The target is small ribosomal subunit protein bS6 from Chloroflexota.

Target sequence: MDLAERKRNYELVVALSPVATETEASEIVDNISEFITSSGGEVNAREEWGVKRLSYLVRNYQEGSYYKADVTMESSSVKELERTLNANQEVLVHLISKV

Starting binder sequence: DEEEDEEVSEEEIQELEELMEQLREALADFDEDFNDETMEKLMEIAEEAIDVAQDILDNRDKVSEDQQEEIIIAMAEVTYILRQLKALRQ

Computed backbone of the complex, before any changes:
């Protein structure tokens, strides 16, 4: 059975504001996970890459706190997730790549 | 024959590093001289950086996990720049 014939595996990477507290960062990551699962997807793995230096300033920050998630979701939901991430001021940069 | 092309991956990684340096310079130029010419140069370098980074990641089993991490970070940064530039052109 193929409930969503366009479900695919993606890598999601986000860089969060370095001044976000652990609680704030956790809430952001949890909200992303909830969006994915509520859209019928799955979060298969999550990784914290820690604080990394950016190649240039993003909103006057030279660093970001990086998180990676391996997810499975419908291709149509990717655009909506990108809009959500783009609207979040605590998300400095993000990338969703097909695997 | 040659089953590994680690040398090709290293050349592409070096190319990406050079493009990221060019990107930083083009961004500074655009910040100082906000015009169509500096914007186009910045977009061209950013798009080339994305293409090179994607080529490396298409063969990600040929690079270390640390290198994959760095390349993905670079792609995220460049993608952000392109997104901002496309919004300005609208």
């Amino acid at each position: 059975m193929d409930l969503a014939e366009r479900k695919r595996n993606y890598e999601l990477v986000v860089a969060l504001s370095p001044v976000a507290t652990e609680t704030e960062a956790s809430e952001i990551v949890d909200n992303i996970s909830e969006f994915i699962t509520s859209s019928g997807g799955e979060v298969n793995a999550r990784e914290e890459w820690g604080v990394k230096r950016l190649s240039y300033l993003v909103r006057n920050y030279q660093e970001g706190s990086y998180y990676k998630a391996d997810v499975t979701m419908e291709s149509s939901s990717v655009k909506e997730l990108e809009r959500t991430l783009n609207a979040n001021q605590e998300v400095l940069v993000h990338l969703i790549s097909k695997v | 024959d040659e089953e590994e092309d680690e040398e090709v991956s290293e050349e592409e990684i070096q190319e990406l590093e050079e493009l990221m340096e060019q990107l930083r310079e083009a961004l500074a130029d655009f910040d100082e001289d906000f015009n169509d010419e500096t914007m186009e140069k910045l977009m061209e370098i950013a798009e080339e950086a994305i293409d090179v980074a994607q080529d490396i990641l298409d063969n990600r089993d040929k690079v270390s996990e640390d290198q994959q991490e760095e390349i993905i970070i670079a792609m995220a940064e460049v993608t952000y720049i392109l997104r901002q530039l496309k919004a300005l052109r609208q």

Every structure and outcome here comes from comparing computed models of the complex, not from measurement.

## Candidate 1

The binder takes threonine in place of Glu21, phenylalanine in place of Tyr80 and leucine in place of Ile81. Predicted recognition of the target is better, making this the running best.

On binder helix 3, Tyr80 lay against target Tyr56, Val58 and Val93; Phe80, lacking the hydroxyl, settles on strand residues Val93 and His94. Leu81 keeps the contact with target Tyr56, while position 21, on helix 1, stays clear. Binder Ala76 now meets target Val13 and Leu95, and binder Glu77 gains a hydrogen bond to target Tyr66, though a few other contacts lapse. The helix may sit better overall, but no single substitution can take the credit.

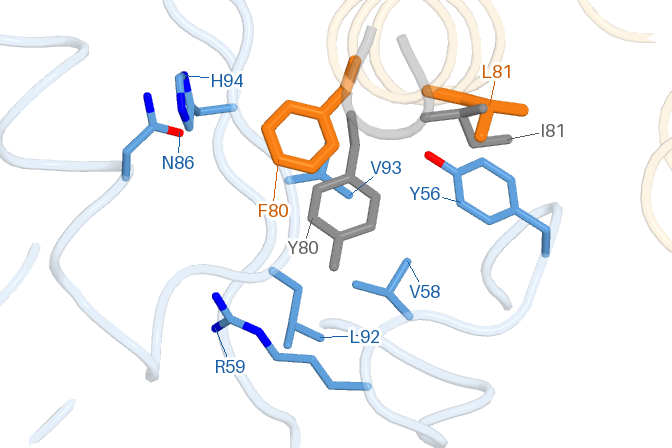
Phe80 and Leu81 near target Tyr56, Val93 and His94, with old side chains gray, new ones orange and target residues blue. In every panel, a dashed line is a polar contact in that particular model; the text counts only contacts that most of the models share.

## Candidate 2

Glycine in place of Arg24, with valine in place of Ile71, is predicted to destabilize the complex, and neither is kept.

Arg24, on helix 1, only grazed target Ser55, and glycine loses that touch. Position 71 makes no lasting contact either way. The contacts explain little, though both new residues are generally poorer helix formers.

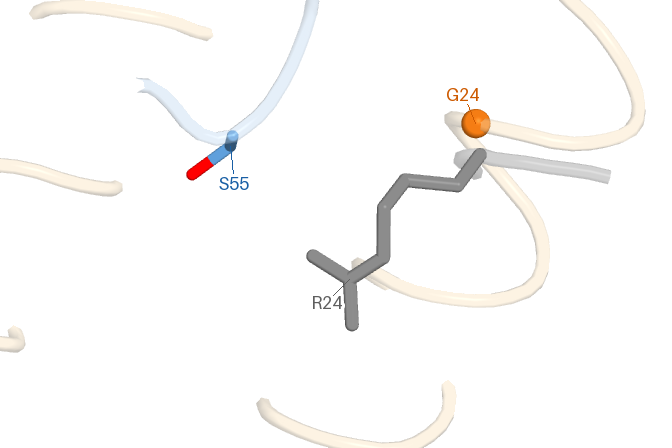
Glycine in place of Arg24, beside target Ser55.

## Candidate 3

Next come aspartate in place of Glu37 and phenylalanine in place of Met75. The prediction is enhanced binding, and both are carried forward.

Met75, on helix 3, scarcely reached target Leu95, whereas Phe75 rests against it. A broad, rigid ring plausibly covers this hydrophobic strand residue better. Position 37, on helix 2, stays off the interface, so the ring is the likelier cause, although it is not tested alone.

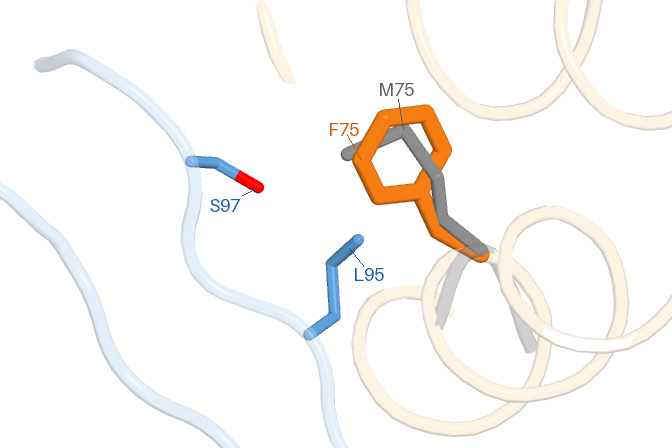
Phenylalanine in place of Met75, near target Leu95 and Ser97.

## Candidate 4

Relative to the running best, histidine in place of Arg60 and arginine in place of Glu77 seem to disfavor complex formation strongly. Both are dropped.

Glu77, on helix 3, hydrogen-bonded to target Ser55, Tyr56 and Tyr66. Arg77 loses those bonds and brings positive charge close to target Arg53. In the binder's loop, His60 touches target Glu11 but gives up the salt bridge Arg60 made with it. The binder shifts position, probably because these polar anchors are gone.

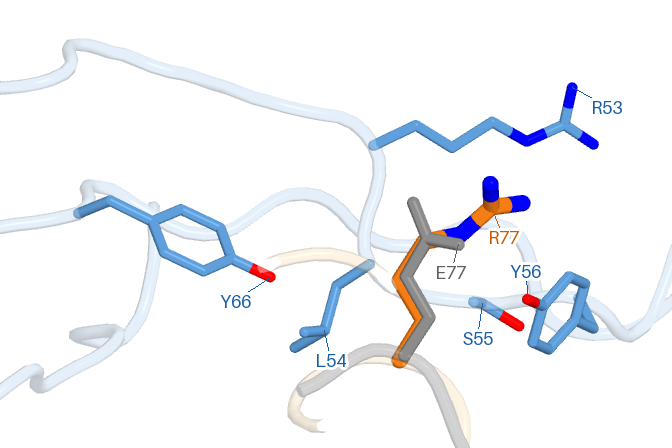
Arginine in place of Glu77 near target Arg53, Ser55 and Tyr66, with the old binder laid onto the new pose.

## Candidate 5

Introducing alanine in place of Leu27 and lysine in place of Ala87 raises the predicted affinity. This becomes the running best.

Leu27, on helix 1, leaned on target Tyr56, which alanine hardly reaches, and position 87 has no stable partner. Binder Arg24 loses a hydrogen bond to the target's Ser55 backbone, and binder Glu77 loses some packing but keeps its hydrogen bonds. These losses do not explain the gain, but they suggest that bulk at 27 is dispensable.

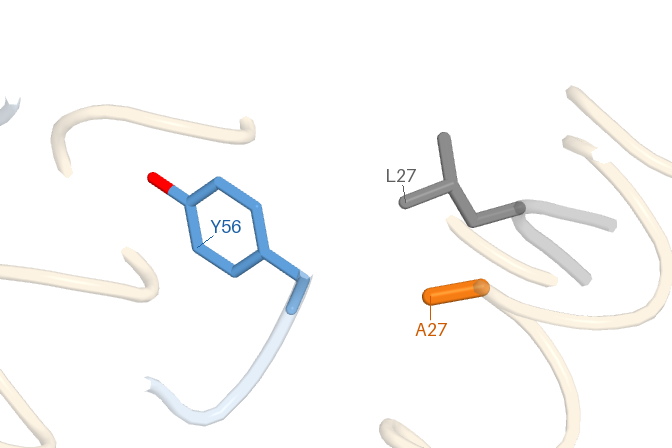
Alanine in place of Leu27, beside target Tyr56.

## Candidate 6

With alanine in place of both Phe75 and Glu77, predicted recognition is far poorer, and the running best stands.

The model no longer places the binder reliably, so new contacts cannot be read. Methyl groups presumably replace neither the ring covering target Leu95 nor the carboxylate bonding to target Ser55 and Tyr66.

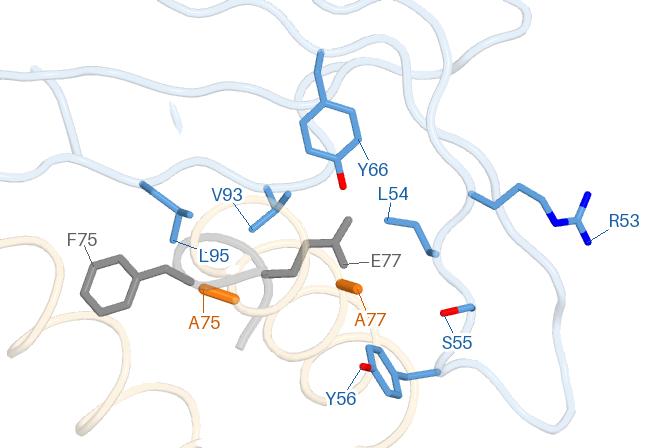
Alanine in place of Phe75 and Glu77, with target Ser55, Tyr66 and Leu95.

## Candidate 7

Serine in place of Leu23 and aspartate in place of Glu69 greatly destabilize the modelled complex and are set aside.

Glu69, on helix 3, lay against target Trp49 and formed a salt bridge with target Lys52. The shorter Asp69 keeps the tryptophan contact but loses the bridge and sits near the like-charged target Glu47. Reach seems to matter as well as charge. Ser23 gains a hydrogen bond to target Tyr56, which Leu23 only brushed, but removing leucine could also loosen the binder's fold.

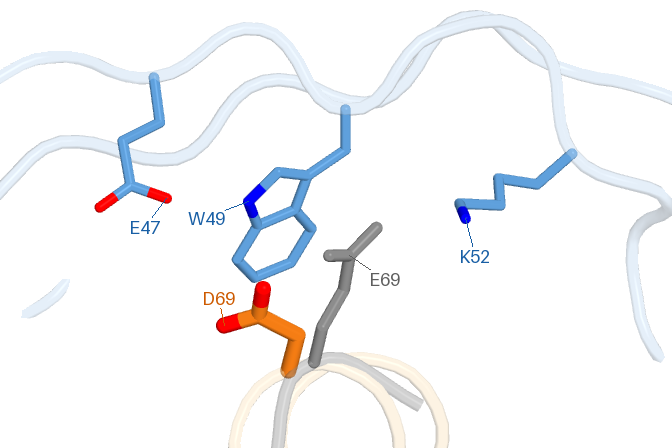
Aspartate in place of Glu69, among target Glu47, Trp49 and Lys52.

## Candidate 8

Here the binder has tryptophan in place of Glu77 and isoleucine in place of Phe80. Binding is predicted to fall sharply, so neither is retained.

No trustworthy arrangement emerges. Tryptophan cannot accept hydrogen bonds as the carboxylate did at target Ser55 and Tyr66, and isoleucine lacks the flat face that lay on target Val93 and His94. Either loss could be responsible.

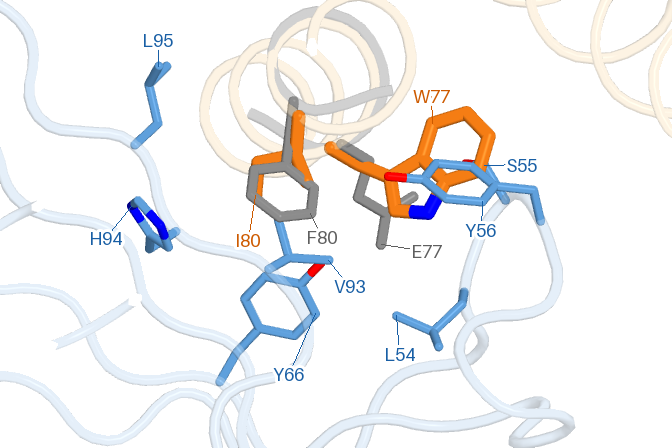
Trp77 and Ile80 near target Ser55, Tyr66 and Val93, with the variant laid onto the earlier design's pose.

## Candidate 9

Against the running best, isoleucine in place of both Thr79 and Leu81 appears to disfavor the complex heavily, and the pair is discarded.

These helix 3 positions keep their partners, target Leu95 and Tyr56 respectively, but position 81 loses a backbone hydrogen bond to Tyr56. Isoleucine branches close to the backbone and may fit less comfortably than leucine, though the contacts hardly account for so large a drop.

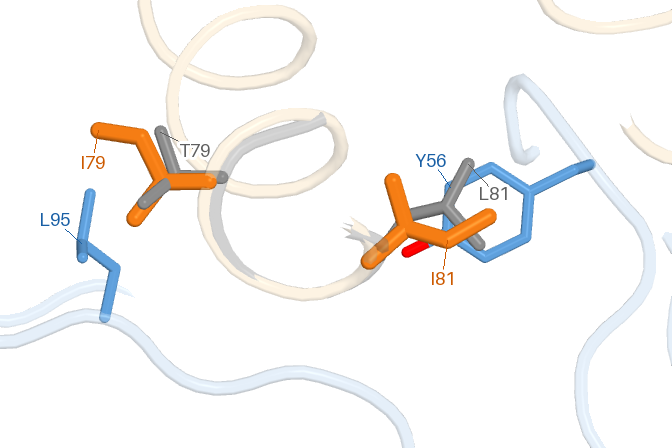
Isoleucine in place of Thr79 and Leu81, against target Leu95 and Tyr56.

## Candidate 10

Putting leucine in place of Asp31 and methionine in place of Glu77 lowers the expected affinity steeply. The running best is unchanged.

The binder's placement becomes uncertain. Asp31, on helix 1, only skimmed target Leu57, which makes position 77 the stronger suspect. Methionine has roughly glutamate's reach without its carboxylate, suggesting that filling the space is not enough.

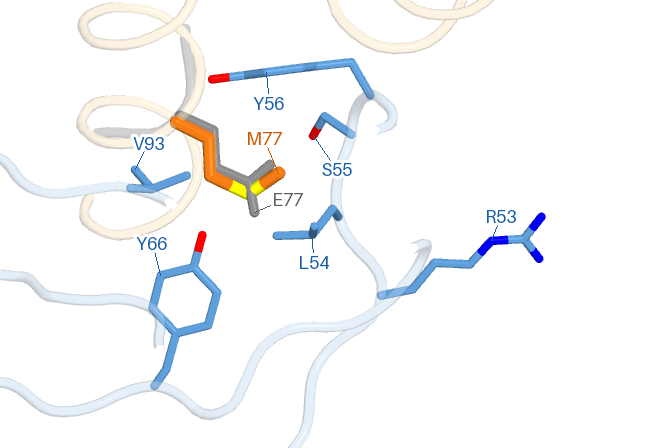
Methionine in place of Glu77 near target Ser55 and Tyr66, with the variant laid onto the earlier design's pose.

## Candidate 11

With threonine in place of Asp5 and serine in place of Asp31, predicted recognition is essentially intact. Neither is adopted.

Position 5, near the binder's N-terminus, stays away from the target. Ser31 gives up a faint contact with target Leu57, and binder Arg24 slips off target Ser55. Both contacts look expendable.

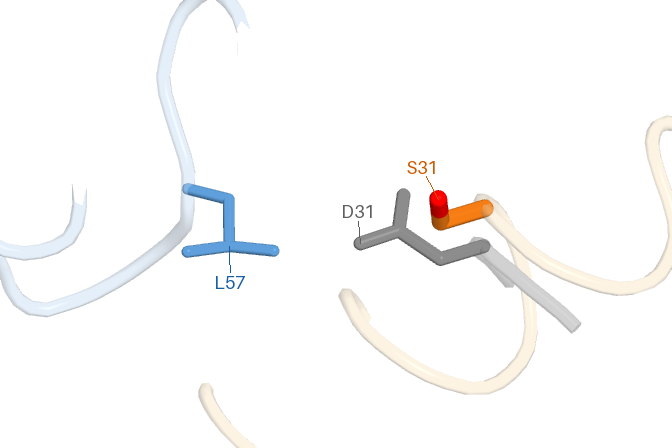
Serine in place of Asp31, near target Leu57.

## Candidate 12

Arginine in place of Glu17, with glycine in place of Arg24, stabilizes the predicted complex, and this is now the running best.

Position 17, on helix 1, has no lasting target contact before or after. Gly24 barely meets target Ser55, where arginine had packed, while binder Phe80 extends onto target Leu92. That added hydrophobic contact may help. Gly24 also appeared in candidate 2, which lost ground, so the companion substitution or the surrounding sequence evidently matters.

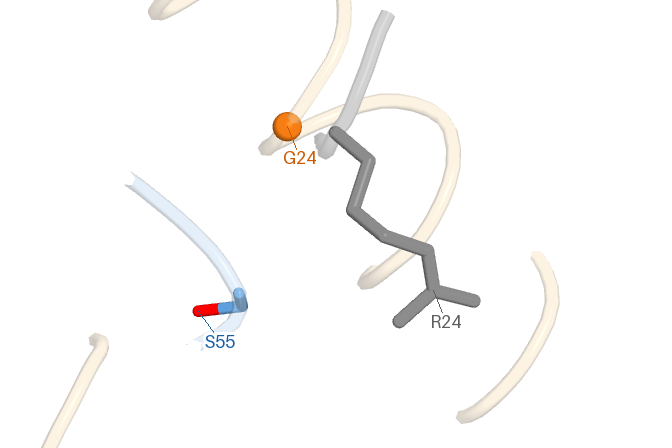
Glycine in place of Arg24, next to target Ser55.

## Candidate 13

This candidate carries tyrosine in place of both Met39 and Met43, and histidine in place of Ile72. The model calls for reduced binding, and none is kept.

Ile72, on helix 3, packed against target Glu11 and Trp49. His72 stays on the tryptophan and hydrogen-bonds to the glutamate, but that bond may not repay the cost of burying a polar ring. The helix 2 tyrosines do not engage the target, though they could disturb the binder's own packing.

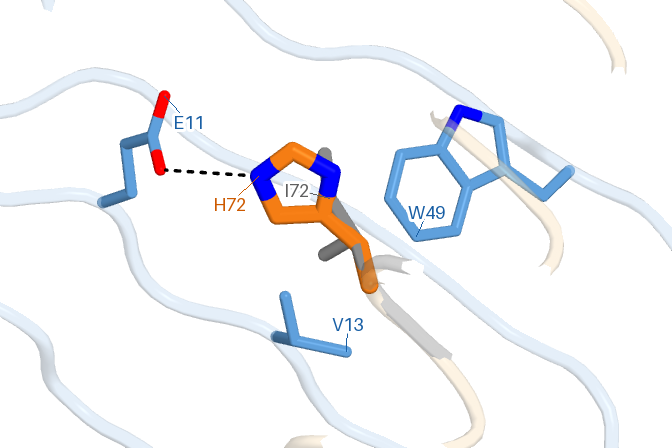
Histidine in place of Ile72, with target Glu11, Val13 and Trp49.

## Candidate 14

Compared with the running best, lysine in place of Ala76 and histidine in place of Arg83 seem to disfavor complex formation severely. Both are dropped.

The model finds no dependable way to seat the binder. Ala76, on helix 3, nestled against target Val13 and Leu95, a hydrophobic spot probably too tight for a long, charged side chain. Histidine is also unlikely to sustain the salt bridge from Arg83 to target Glu82.

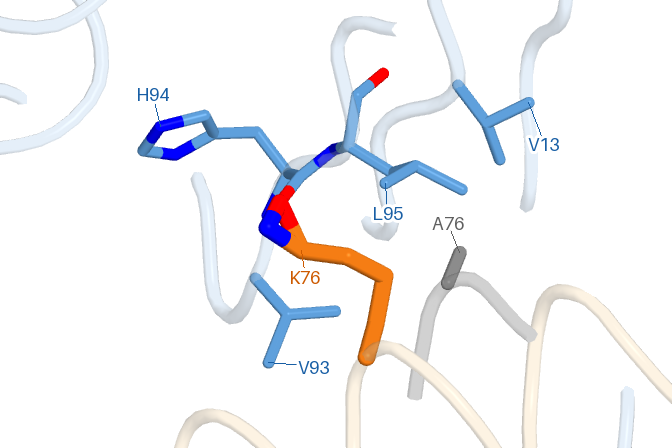
Lysine in place of Ala76, facing target Val13 and Leu95.

## Candidate 15

Introducing valine in place of Leu81 and glutamine in place of Lys87 lowers the computed affinity, so the running best stays.

Val81 still touches target Tyr56, as binder Leu23 and Glu77 now do, while Gln87 loses lysine's glancing contact with target Asn86. Together with candidates 1 and 9, this suggests that position 81 prefers leucine to β-branched residues, although none is tested alone.

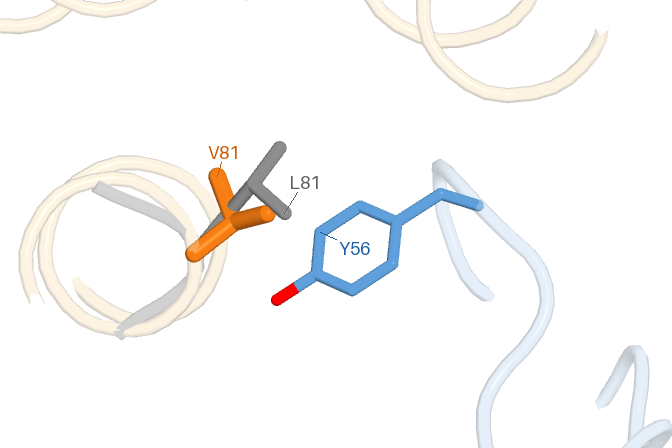
Valine in place of Leu81, against target Tyr56.

## Candidate 16

With threonine in place of Gln14 and glutamate in place of Gln68, modelled recognition is about the same. Neither is carried forward.

These positions, on helices 1 and 3, do not engage the target. Binder Arg60 comes near the like-charged target Lys68, and binder Ile72 and Phe80 lose contact with target Glu11 and Leu92 respectively, at no evident cost.

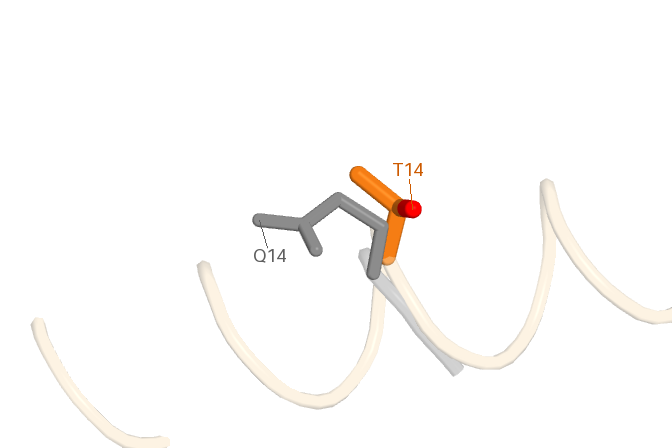
Threonine in place of Gln14, with no target residue close enough to draw.

## Candidate 17

Valine in place of Ile72 and leucine in place of Glu77 are predicted to destabilize the complex greatly, and are not kept.

The binder moves, and Leu77 lies against target Val58 and Tyr61, having lost glutamate's hydrogen bonds. Val72 keeps target Trp49 and trades Glu11 for Val13, while binder Leu81 leaves target Tyr56. As with the other replacements at 77, the missing carboxylate is the likeliest cause.

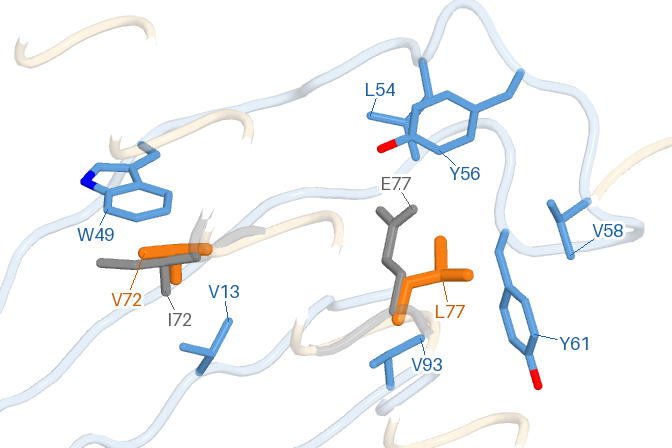
Val72 and Leu77, with target Val13, Trp49, Val58 and Tyr61.

## Candidate 18

Next are valine in place of Glu6 and alanine in place of Glu32. Predicted binding hardly changes, and the running best stands.

Both helix 1 positions remain off the interface, so these acidic side chains apparently contribute little to recognition.

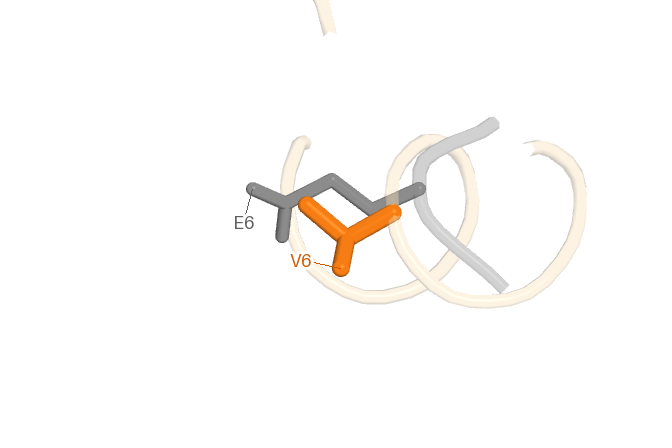
Valine in place of Glu6, too far from the target for any of its residues to be drawn.

## Candidate 19

Relative to the running best, glutamate in place of Gln22 and leucine in place of Ile72 seem to leave complex formation unaffected. Neither is adopted.

Leu72 packs against target Glu11 and Trp49 just as isoleucine did, suggesting that either aliphatic shape fits. Position 22, on helix 1, has no stable target partner.

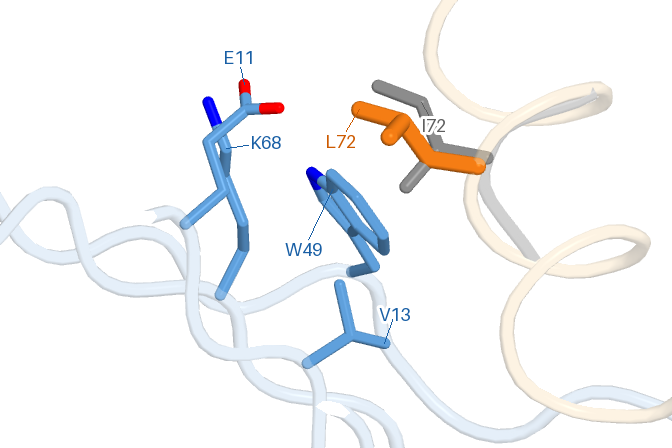
Leucine in place of Ile72, against target Glu11 and Trp49.

## What the target asks of a binder

The best design overall is candidate 12, which also carries the substitutions of candidates 1, 3 and 5. It is confidently placed and predicted to bind far better than the starting design.

Final binder sequence: DEEEDEEVSEEEIQELRELMTQLGEAAADFDEDFNDDTMEKLMEIAEEAIDVAQDILDNRDKVSEDQQEEIIIAFAEVTFLLRQLKKLRQ

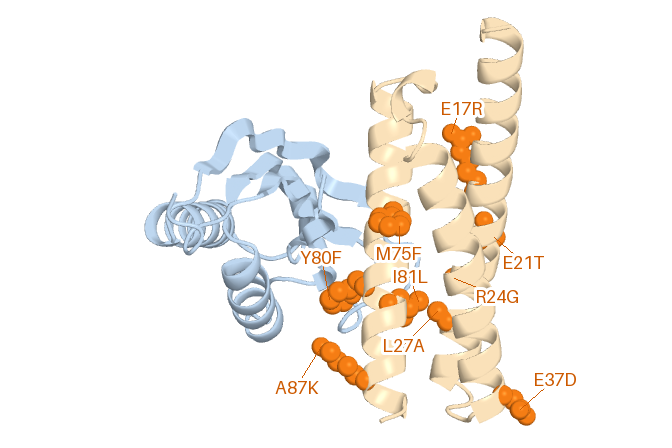
The whole final complex, with the target pale blue, the binder pale orange and side chains that differ from the start as orange spheres.

The predictions favor a binder that lays helix 3 across the target's strands and the loop from Leu54 to Tyr56. Glutamate at 77 has the strongest support: it hydrogen-bonds to target Ser55, Tyr56 and Tyr66, and every candidate replacing it fares far worse, albeit always with a second substitution.

Around it, the models favor hydrophobic residues of the right size: isoleucine or leucine at 72 and isoleucine at 73 against target Trp49, phenylalanine at 75 on target Leu95, a small alanine at 76 against target Val13 and Leu95, phenylalanine at 80 over target Val93 and His94, and leucine at 81 on target Tyr56. Thr79 also rests on target Leu95. Long charged side chains complete the interface, pairing binder Arg60, Glu69 and Arg83 with target Glu11, Lys52 and Glu82.

The predictions argue against losing the carboxylate at 77, shortening the salt-bridging side chains, placing bulk or charge at 76, and using histidine at 72 or β-branched residues at 81. Several helix 1 positions away from the target appear free to vary.